# Designing a minibinder for an Exiguobacterium DUF4440 protein

The site on this DUF4440 domain-containing protein from Exiguobacterium mixes aromatic rings with charged and polar groups, spread over strands, loops and a helix. A binder has to cover the oily surfaces without burying polar groups that then lack a partner. Nothing here is measured: all structures and binding effects are computational predictions.

Target sequence: MTLENTMHQLQESMLKGDLTQVSHLLSPEFTFIDALGRSFDAETYLDHYVDPENIRWLSRTDDFSYIDHFEDTAIQYSLTEDRFEYGTTQYVGRFRVVSVYRATTEGWKWHFGQLTSLDPS

Starting binder, 88 residues: MAEELLEYVEAIAEGREDPSEEEVKERFRRFYEGIEVSDPNYMLYFFAGAQAERYVISALGLPDEERRERVRHAAEQIRKLIEEVRAR

Computed backbone of the complex, before any changes:
Amino acid sequence: MTLENTMHQLQESMLKGDLTQVSHLLSPEFTFIDALGRSFDAETYLDHYVDPENIRWLSRTDDFSYIDHFEDTAIQYSLTEDRFEYGTTQYVGRFRVVSVYRATTEGWKWHFGQLTSLDPS
Amino acid sequence: MAEELLEYVEAIAEGREDPSEEEVKERFRRFYEGIEVSDPNYMLYFFAGAQAERYVISALGLPDEERRERVRHAAEQIRKLIEEVRAR
Repeated sequence: MTLENTMHQLQESMLKGDLTQVSHLLSPEFTFIDALGRSFDAETYLDHYVDPENIRWLSRTDDFSYIDHFEDTAIQYSLTEDRFEYGTTQYVGRFRVVSVYRATTEGWKWHFGQLTSLDPS
Repeated sequence: MAEELLEYVEAIAEGREDPSEEEVKERFRRFYEGIEVSDPNYMLYFFAGAQAERYVISALGLPDEERRERVRHAAEQIRKLIEEVRAR
């Protein structure tokens, strides 16, 4: 599976709340750091950002994206606008996102993600 | 935890508290830090808190009527958070 296919499937699967498919696209050592600087493992990330019992994604758009390619590693830099429903309330958030992908024998996997909030406080 | 934050925000609306922007940010920071990342309501606390904080900060230094109106929106967000957490 190419890096581009992994990235597309990851976004599509997250929007659908497909826990099994998203979990398959995460590396075993996956780590996520949210806008508050809190660290999540794969299980906690899936619970908060994917599980349709907790979150319903309405849209996710990338306004700008740049990828540094290496042999078995890729680093994606993007600006996103995320729209989602959590509980009964809809939220919108804008983030700078850094993602690291690793090539494996099973294809490219999402290995690391970090958000920085672009919204004013 | 969220109930204490609601009381703080209501006090600002009623003029019983008159904090600086820095004091508001510190109070909301303590709220977020009190939430475990494993808490199933983590994202509700974070996003509702951030929206409420934005309403409160935007109200600082406004005349009483305008301050009260904006801080009521913050209070409404926190009340909705409390109700949502109880329902889940």

Each candidate makes substitutions in the incumbent, the best binder so far, and is compared with it. The starting binder has no reliable placement on the target, so comparisons with it are tentative wherever the candidate also lacks one.

## 1. Val37→Leu and Glu84→Asn

Should this pair count as a predicted gain of binding? No, it loses binding. A binder loop residue grows and helix 4 gives up a negative charge, but with no settled pose, neither change can be singled out.

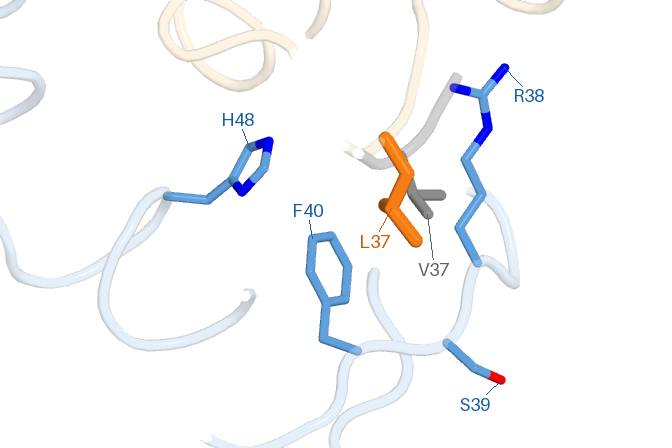
Val37→Leu near target Arg38, Phe40 and His48, with the old side chain gray, the new one orange and target residues blue. In every panel, a dashed line is a polar contact in that particular model; the text counts only contacts that most of the models share.

## 2. Val37→Ile

Does isoleucine leave the target more firmly bound in the model? No, less firmly. It keeps valine's branching and adds a carbon to the loop. The placement stays uncertain, so contacts cannot explain the loss.

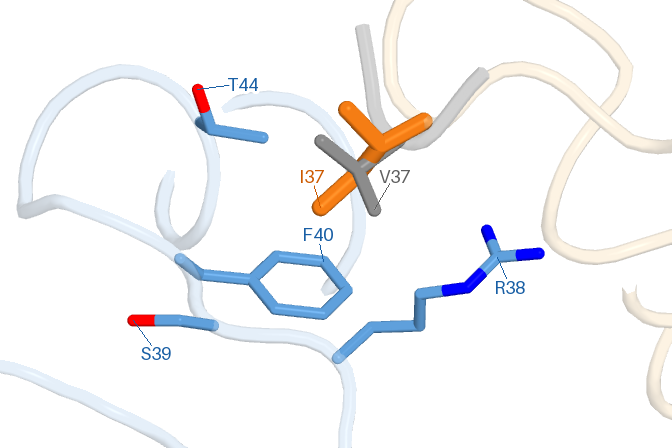
Val37→Ile with target Arg38, Ser39, Phe40 and Thr44.

## 3. Gln51→Met

If the binder carried methionine here, would predicted binding strengthen? No, it would weaken. Helix 3 trades a polar amide for an oily chain without finding a dependable fit.

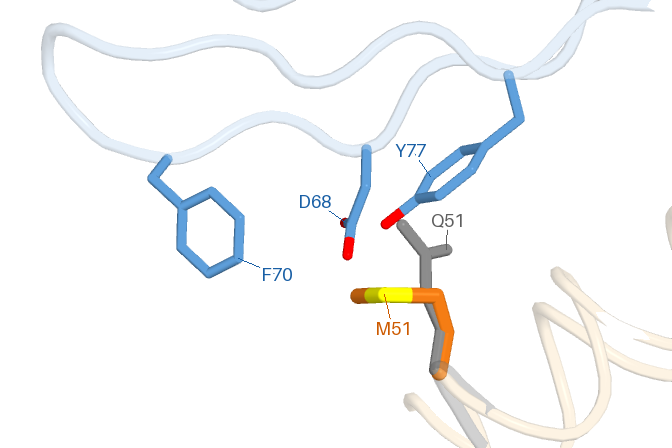
Gln51→Met with target Asp68, Phe70 and Tyr77, the old binder overlaid on the new pose.

## 4. Arg54→Ser

Is this a gain-of-binding variant by computation? No, it is roughly neutral. Removing a long, positive side chain from helix 3 leaves the pose unresolved, and the incumbent keeps arginine.

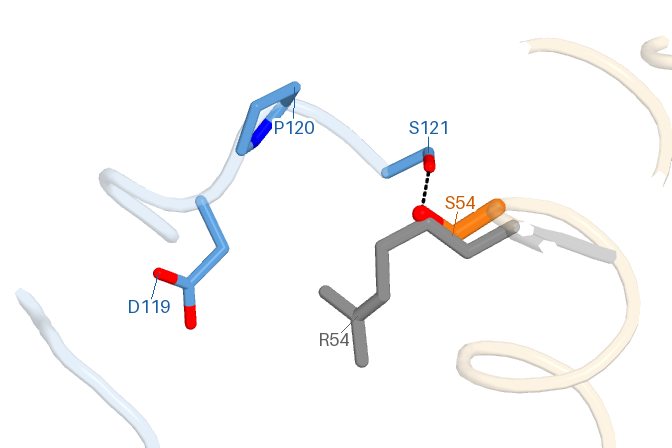
Arg54→Ser with target Asp119, Pro120 and Ser121.

## 5. Met43→Gly and Leu44→Phe

Is the target expected to be held more firmly with this pair? No, less firmly. Glycine may loosen helix 3, and phenylalanine adds bulk beside it, but their effects cannot be separated and no clear interface appears.

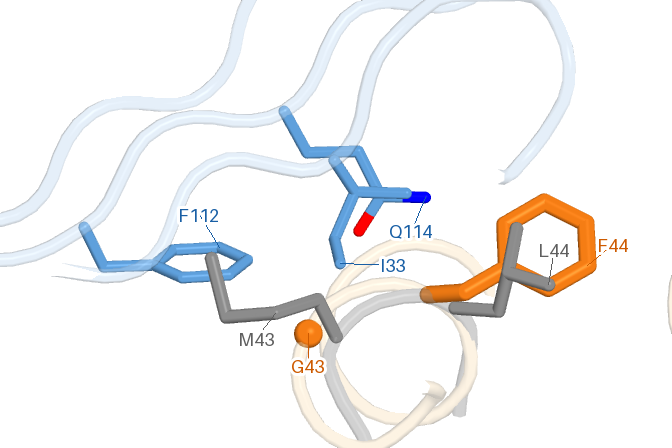
Met43→Gly and Leu44→Phe with target Ile33, Phe112 and Gln114, the old binder overlaid on the new pose.

## 6. Asp39→Lys and Ala48→Phe

Would these substitutions strengthen modelled binding? No, they would weaken it. One reverses a loop charge and the other puts a ring on helix 3. There are no trustworthy contacts to show which matters.

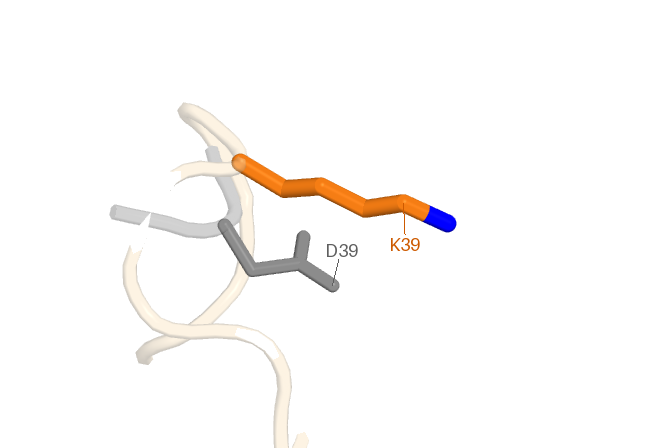
Asp39→Lys, the old binder overlaid on the new pose, with no target residue near enough to draw.

## 7. Met43→Ser

Does serine bring a predicted gain? No, a loss. Both variants that shorten this helix 3 residue fare worse, so its long hydrophobic chain may be useful, although neither has a pose that could confirm this.

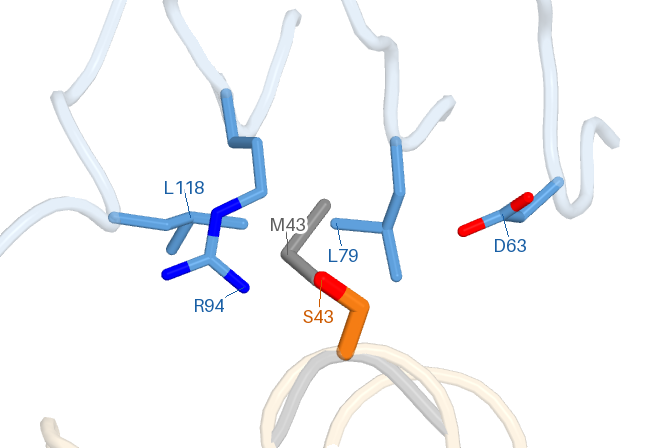
Met43→Ser with target Asp63, Leu79, Arg94 and Leu118, the old binder overlaid on the new pose.

## 8. Ala48→Ile

Does isoleucine tighten the computed hold on the target? No, it loosens it. As in the candidate with binder Phe48, extra bulk on helix 3 brings no defined interface. A preference for a small residue is possible but unproven.

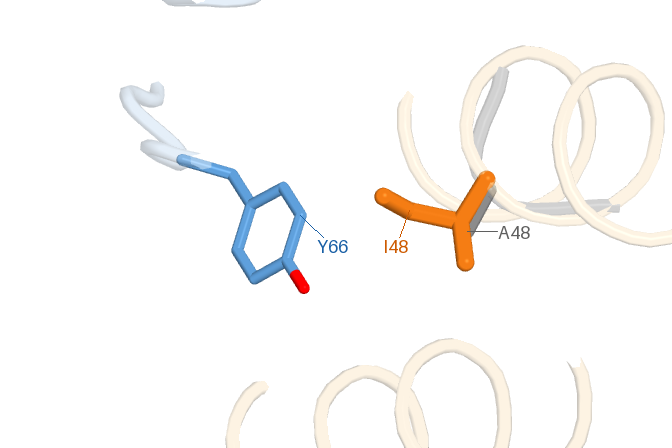
Ala48→Ile with target Tyr66, the old binder overlaid on the new pose.

## 9. Glu84→Phe

With phenylalanine here, would predicted binding get stronger? No, weaker. The ring removes both charge and side-chain hydrogen bonding from this spot on helix 4, and the binder's position remains in doubt.

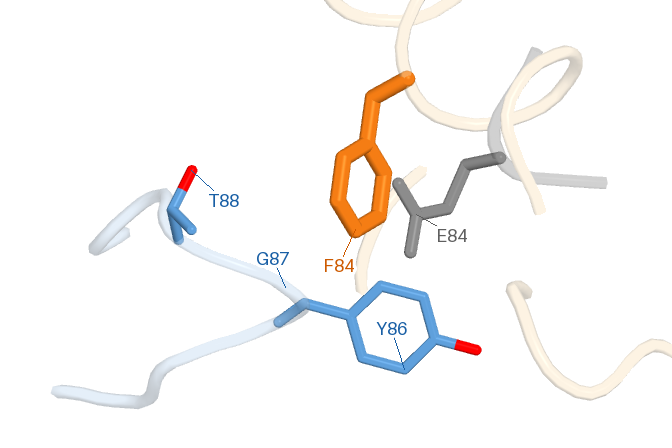
Glu84→Phe with target Tyr86, Gly87 and Thr88.

## 10. Tyr42→Phe

Should this be considered a modelled gain of binding? No, binding falls. Only a hydroxyl is removed from the start of helix 3, hinting that it matters, though the unsettled pose identifies no partner for it.

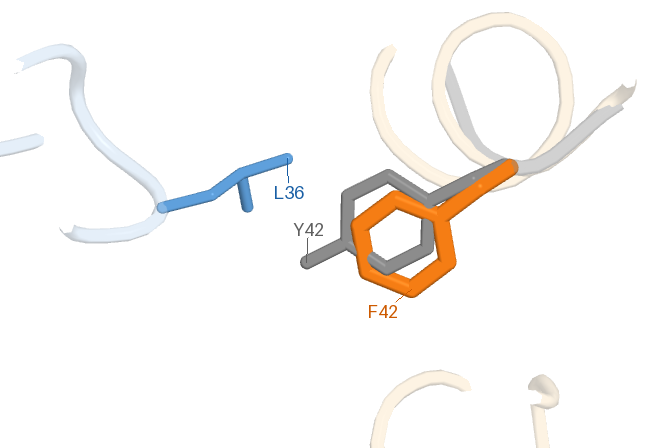
Tyr42→Phe with target Leu36, the old binder overlaid on the new pose.

## 11. Ile35→His

Is the target predicted to be bound more firmly with histidine? No, less firmly. A polar ring replaces a hydrophobic side chain in a binder loop, and no reliable contacts account for the result.

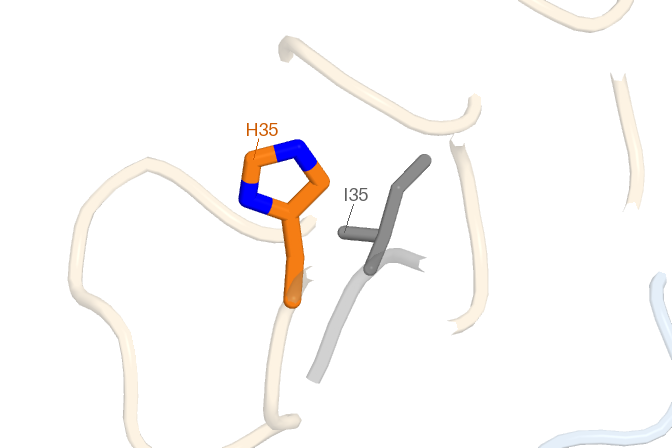
Ile35→His, with no target residue close enough to show.

## 12. Asp39→Ile

If the loop carried isoleucine, would computed binding strengthen? No, it would weaken. Both candidates lacking binder Asp39 fare worse. The aspartate might help shape the approach to helix 3, but without a credible pose this is conjecture.

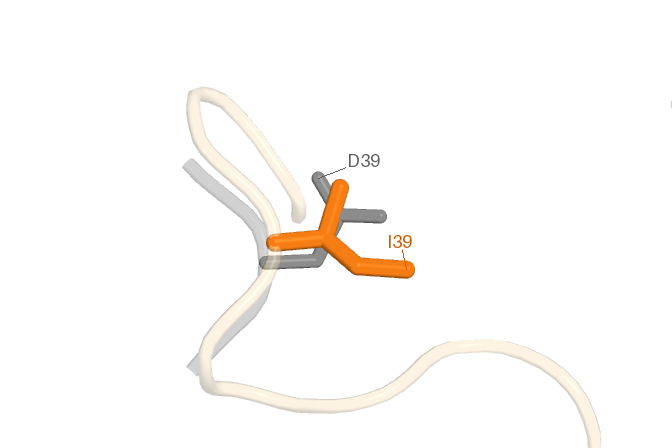
Asp39→Ile, the old binder overlaid on the new pose, with no target residue within drawing range.

## 13. Leu44→Pro

Is proline a predicted gain-of-binding substitution? Yes, it gains binding. The binder now has a credible pose, with its Pro44 resting against target Tyr86. Proline is often tolerated in a helix's first turn, and here it may steady the start of helix 3 while offering a compact surface to the aromatic ring. This candidate becomes the incumbent.

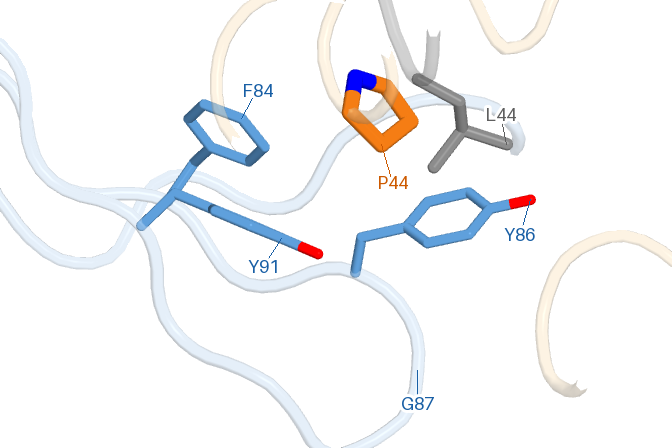
Leu44→Pro with target Phe84, Tyr86, Gly87 and Tyr91.

## 14. Ala50→Met and Glu84→Asp

Does this pair leave the target more firmly bound in the model? Yes, far more firmly. On binder helix 3, Ala50 has no consistent contact, whereas Met50 reaches target Phe95. On helix 4, Glu84 lies against target Tyr86 and Gly87 and hydrogen-bonds to the backbone and side chain of Thr88. Asp84 keeps all but the Gly87 contact and adds hydrogen bonds to target Thr89 and Tyr91.

Elsewhere, binder Phe46 gains packing against target Asp34 and Phe95. Binder Arg54 loses a hydrogen bond to the backbone of target Pro120, and binder Val85 leaves target Tyr86.

The longer hydrophobic chain plausibly fills space, while the shorter acid may sit better among the hydroxyls. Neither is tested alone, so the credit is shared, and both are carried forward.

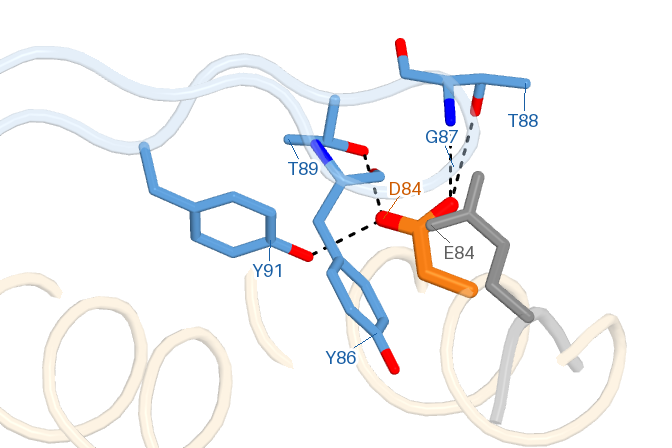
Glu84→Asp with target Tyr86, Gly87, Thr88, Thr89 and Tyr91.

## 15. Tyr42→Val

If the binder carried valine here, would predicted binding get stronger? No, it would weaken sharply. The incumbent's Tyr42 hydrogen-bonds to target Asp34 and nestles against Arg38, Phe40 and His48. With valine, the pose is no longer reliable. Losing both ring and hydroxyl probably removes an anchor, consistent with the earlier setback for phenylalanine.

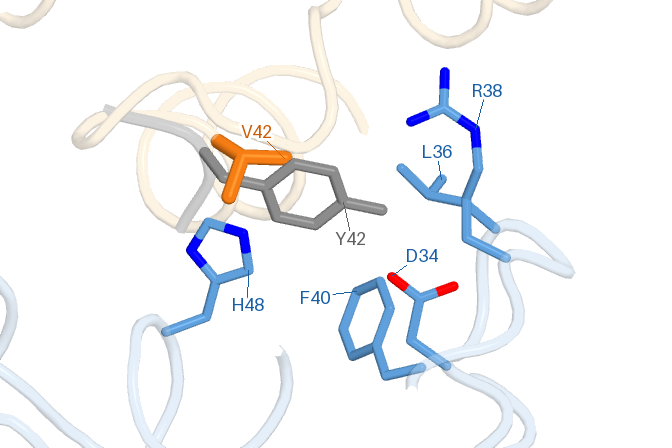
Tyr42→Val with target Asp34, Arg38, Phe40 and His48, the variant overlaid on the earlier design's pose.

## 16. Phe47→Tyr

Should tyrosine count as a computed gain? Yes, it gains binding. Phe47, on binder helix 3, lies against target Phe84, Tyr91, Val92, Gly93 and Phe95. Tyrosine keeps those contacts and also touches and hydrogen-bonds to target Asp82. The hydroxyl seems to find a partner at the edge of the aromatic patch at no cost to packing. This candidate is the new incumbent.

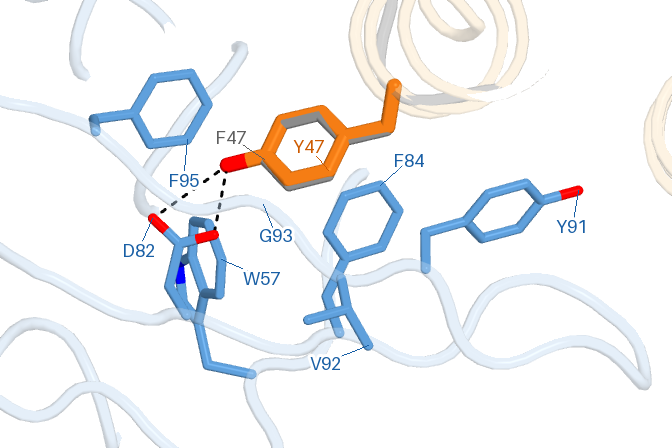
Phe47→Tyr with target Asp82, Phe84, Tyr91 and Phe95.

## 17. Tyr42→Ile and Phe46→His

Is the target expected to be held more firmly with these two? No, much less firmly. In the incumbent's helix 3, Tyr42 engages target Asp34, Arg38, Phe40 and His48, while Phe46 covers target Asp34, Ala35, Leu36 and Phe95. The candidate loses its defined pose. Given the valine result, removing tyrosine could be enough, so the effect of the more polar histidine is unknown.

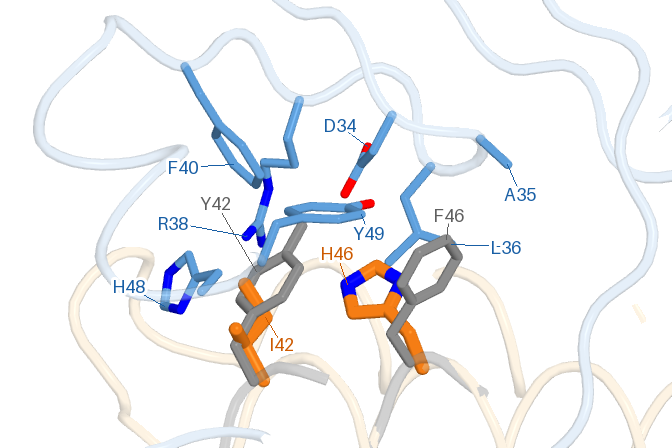
Tyr42→Ile and Phe46→His with target Asp34, Leu36, Arg38, Phe40 and His48, the variant overlaid on the earlier design's pose.

## What this target wants

Candidate 16 is the best overall, carrying Leu44→Pro, Phe47→Tyr, Ala50→Met and Glu84→Asp. It has a confidently modelled interface and is predicted to bind far better than the starting design.

Final binder: MAEELLEYVEAIAEGREDPSEEEVKERFRRFYEGIEVSDPNYMPYFYAGMQAERYVISALGLPDEERRERVRHAAEQIRKLIEDVRAR

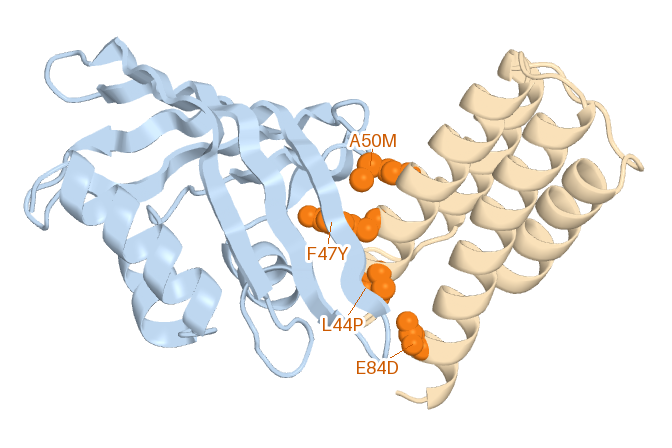
The final complex, with the target pale blue, the binder pale orange and side chains that differ from the start as orange spheres.

The predictions favor an interface built on binder helix 3, with tyrosines at 42 and 47 that pack their rings against the target and hydrogen-bond to its Asp34 and Asp82, respectively. They favor compact proline at binder position 44, against target Phe84, Tyr86 and Tyr91. Hydrophobic side chains fill out this face: binder Phe46 and Met50 meet target Phe95, and binder Met43 lies against target His48, Tyr49, Ile55, Trp57 and Phe84.

At the edges, the models favor a short acid at binder position 84, among target Thr88, Thr89 and Tyr91, although it arrives together with Met50. Binder Arg54 forms a salt bridge with target Asp119, binder Asn41 and Arg88 hydrogen-bond to target Tyr86, and the stretch from binder Tyr32 to Val37 makes backbone hydrogen bonds with target Arg38 and His48. These contacts are not individually shown to be necessary.

The clearest thing to avoid, according to the predictions, is replacing binder Tyr42 with a branched aliphatic residue. More tentatively, because the evidence comes from uncertain poses, they disfavor shrinking Met43, enlarging Val37 or Ala48, replacing Ile35, Asp39 or Gln51 with the residues tried, and removing the acid at binder position 84.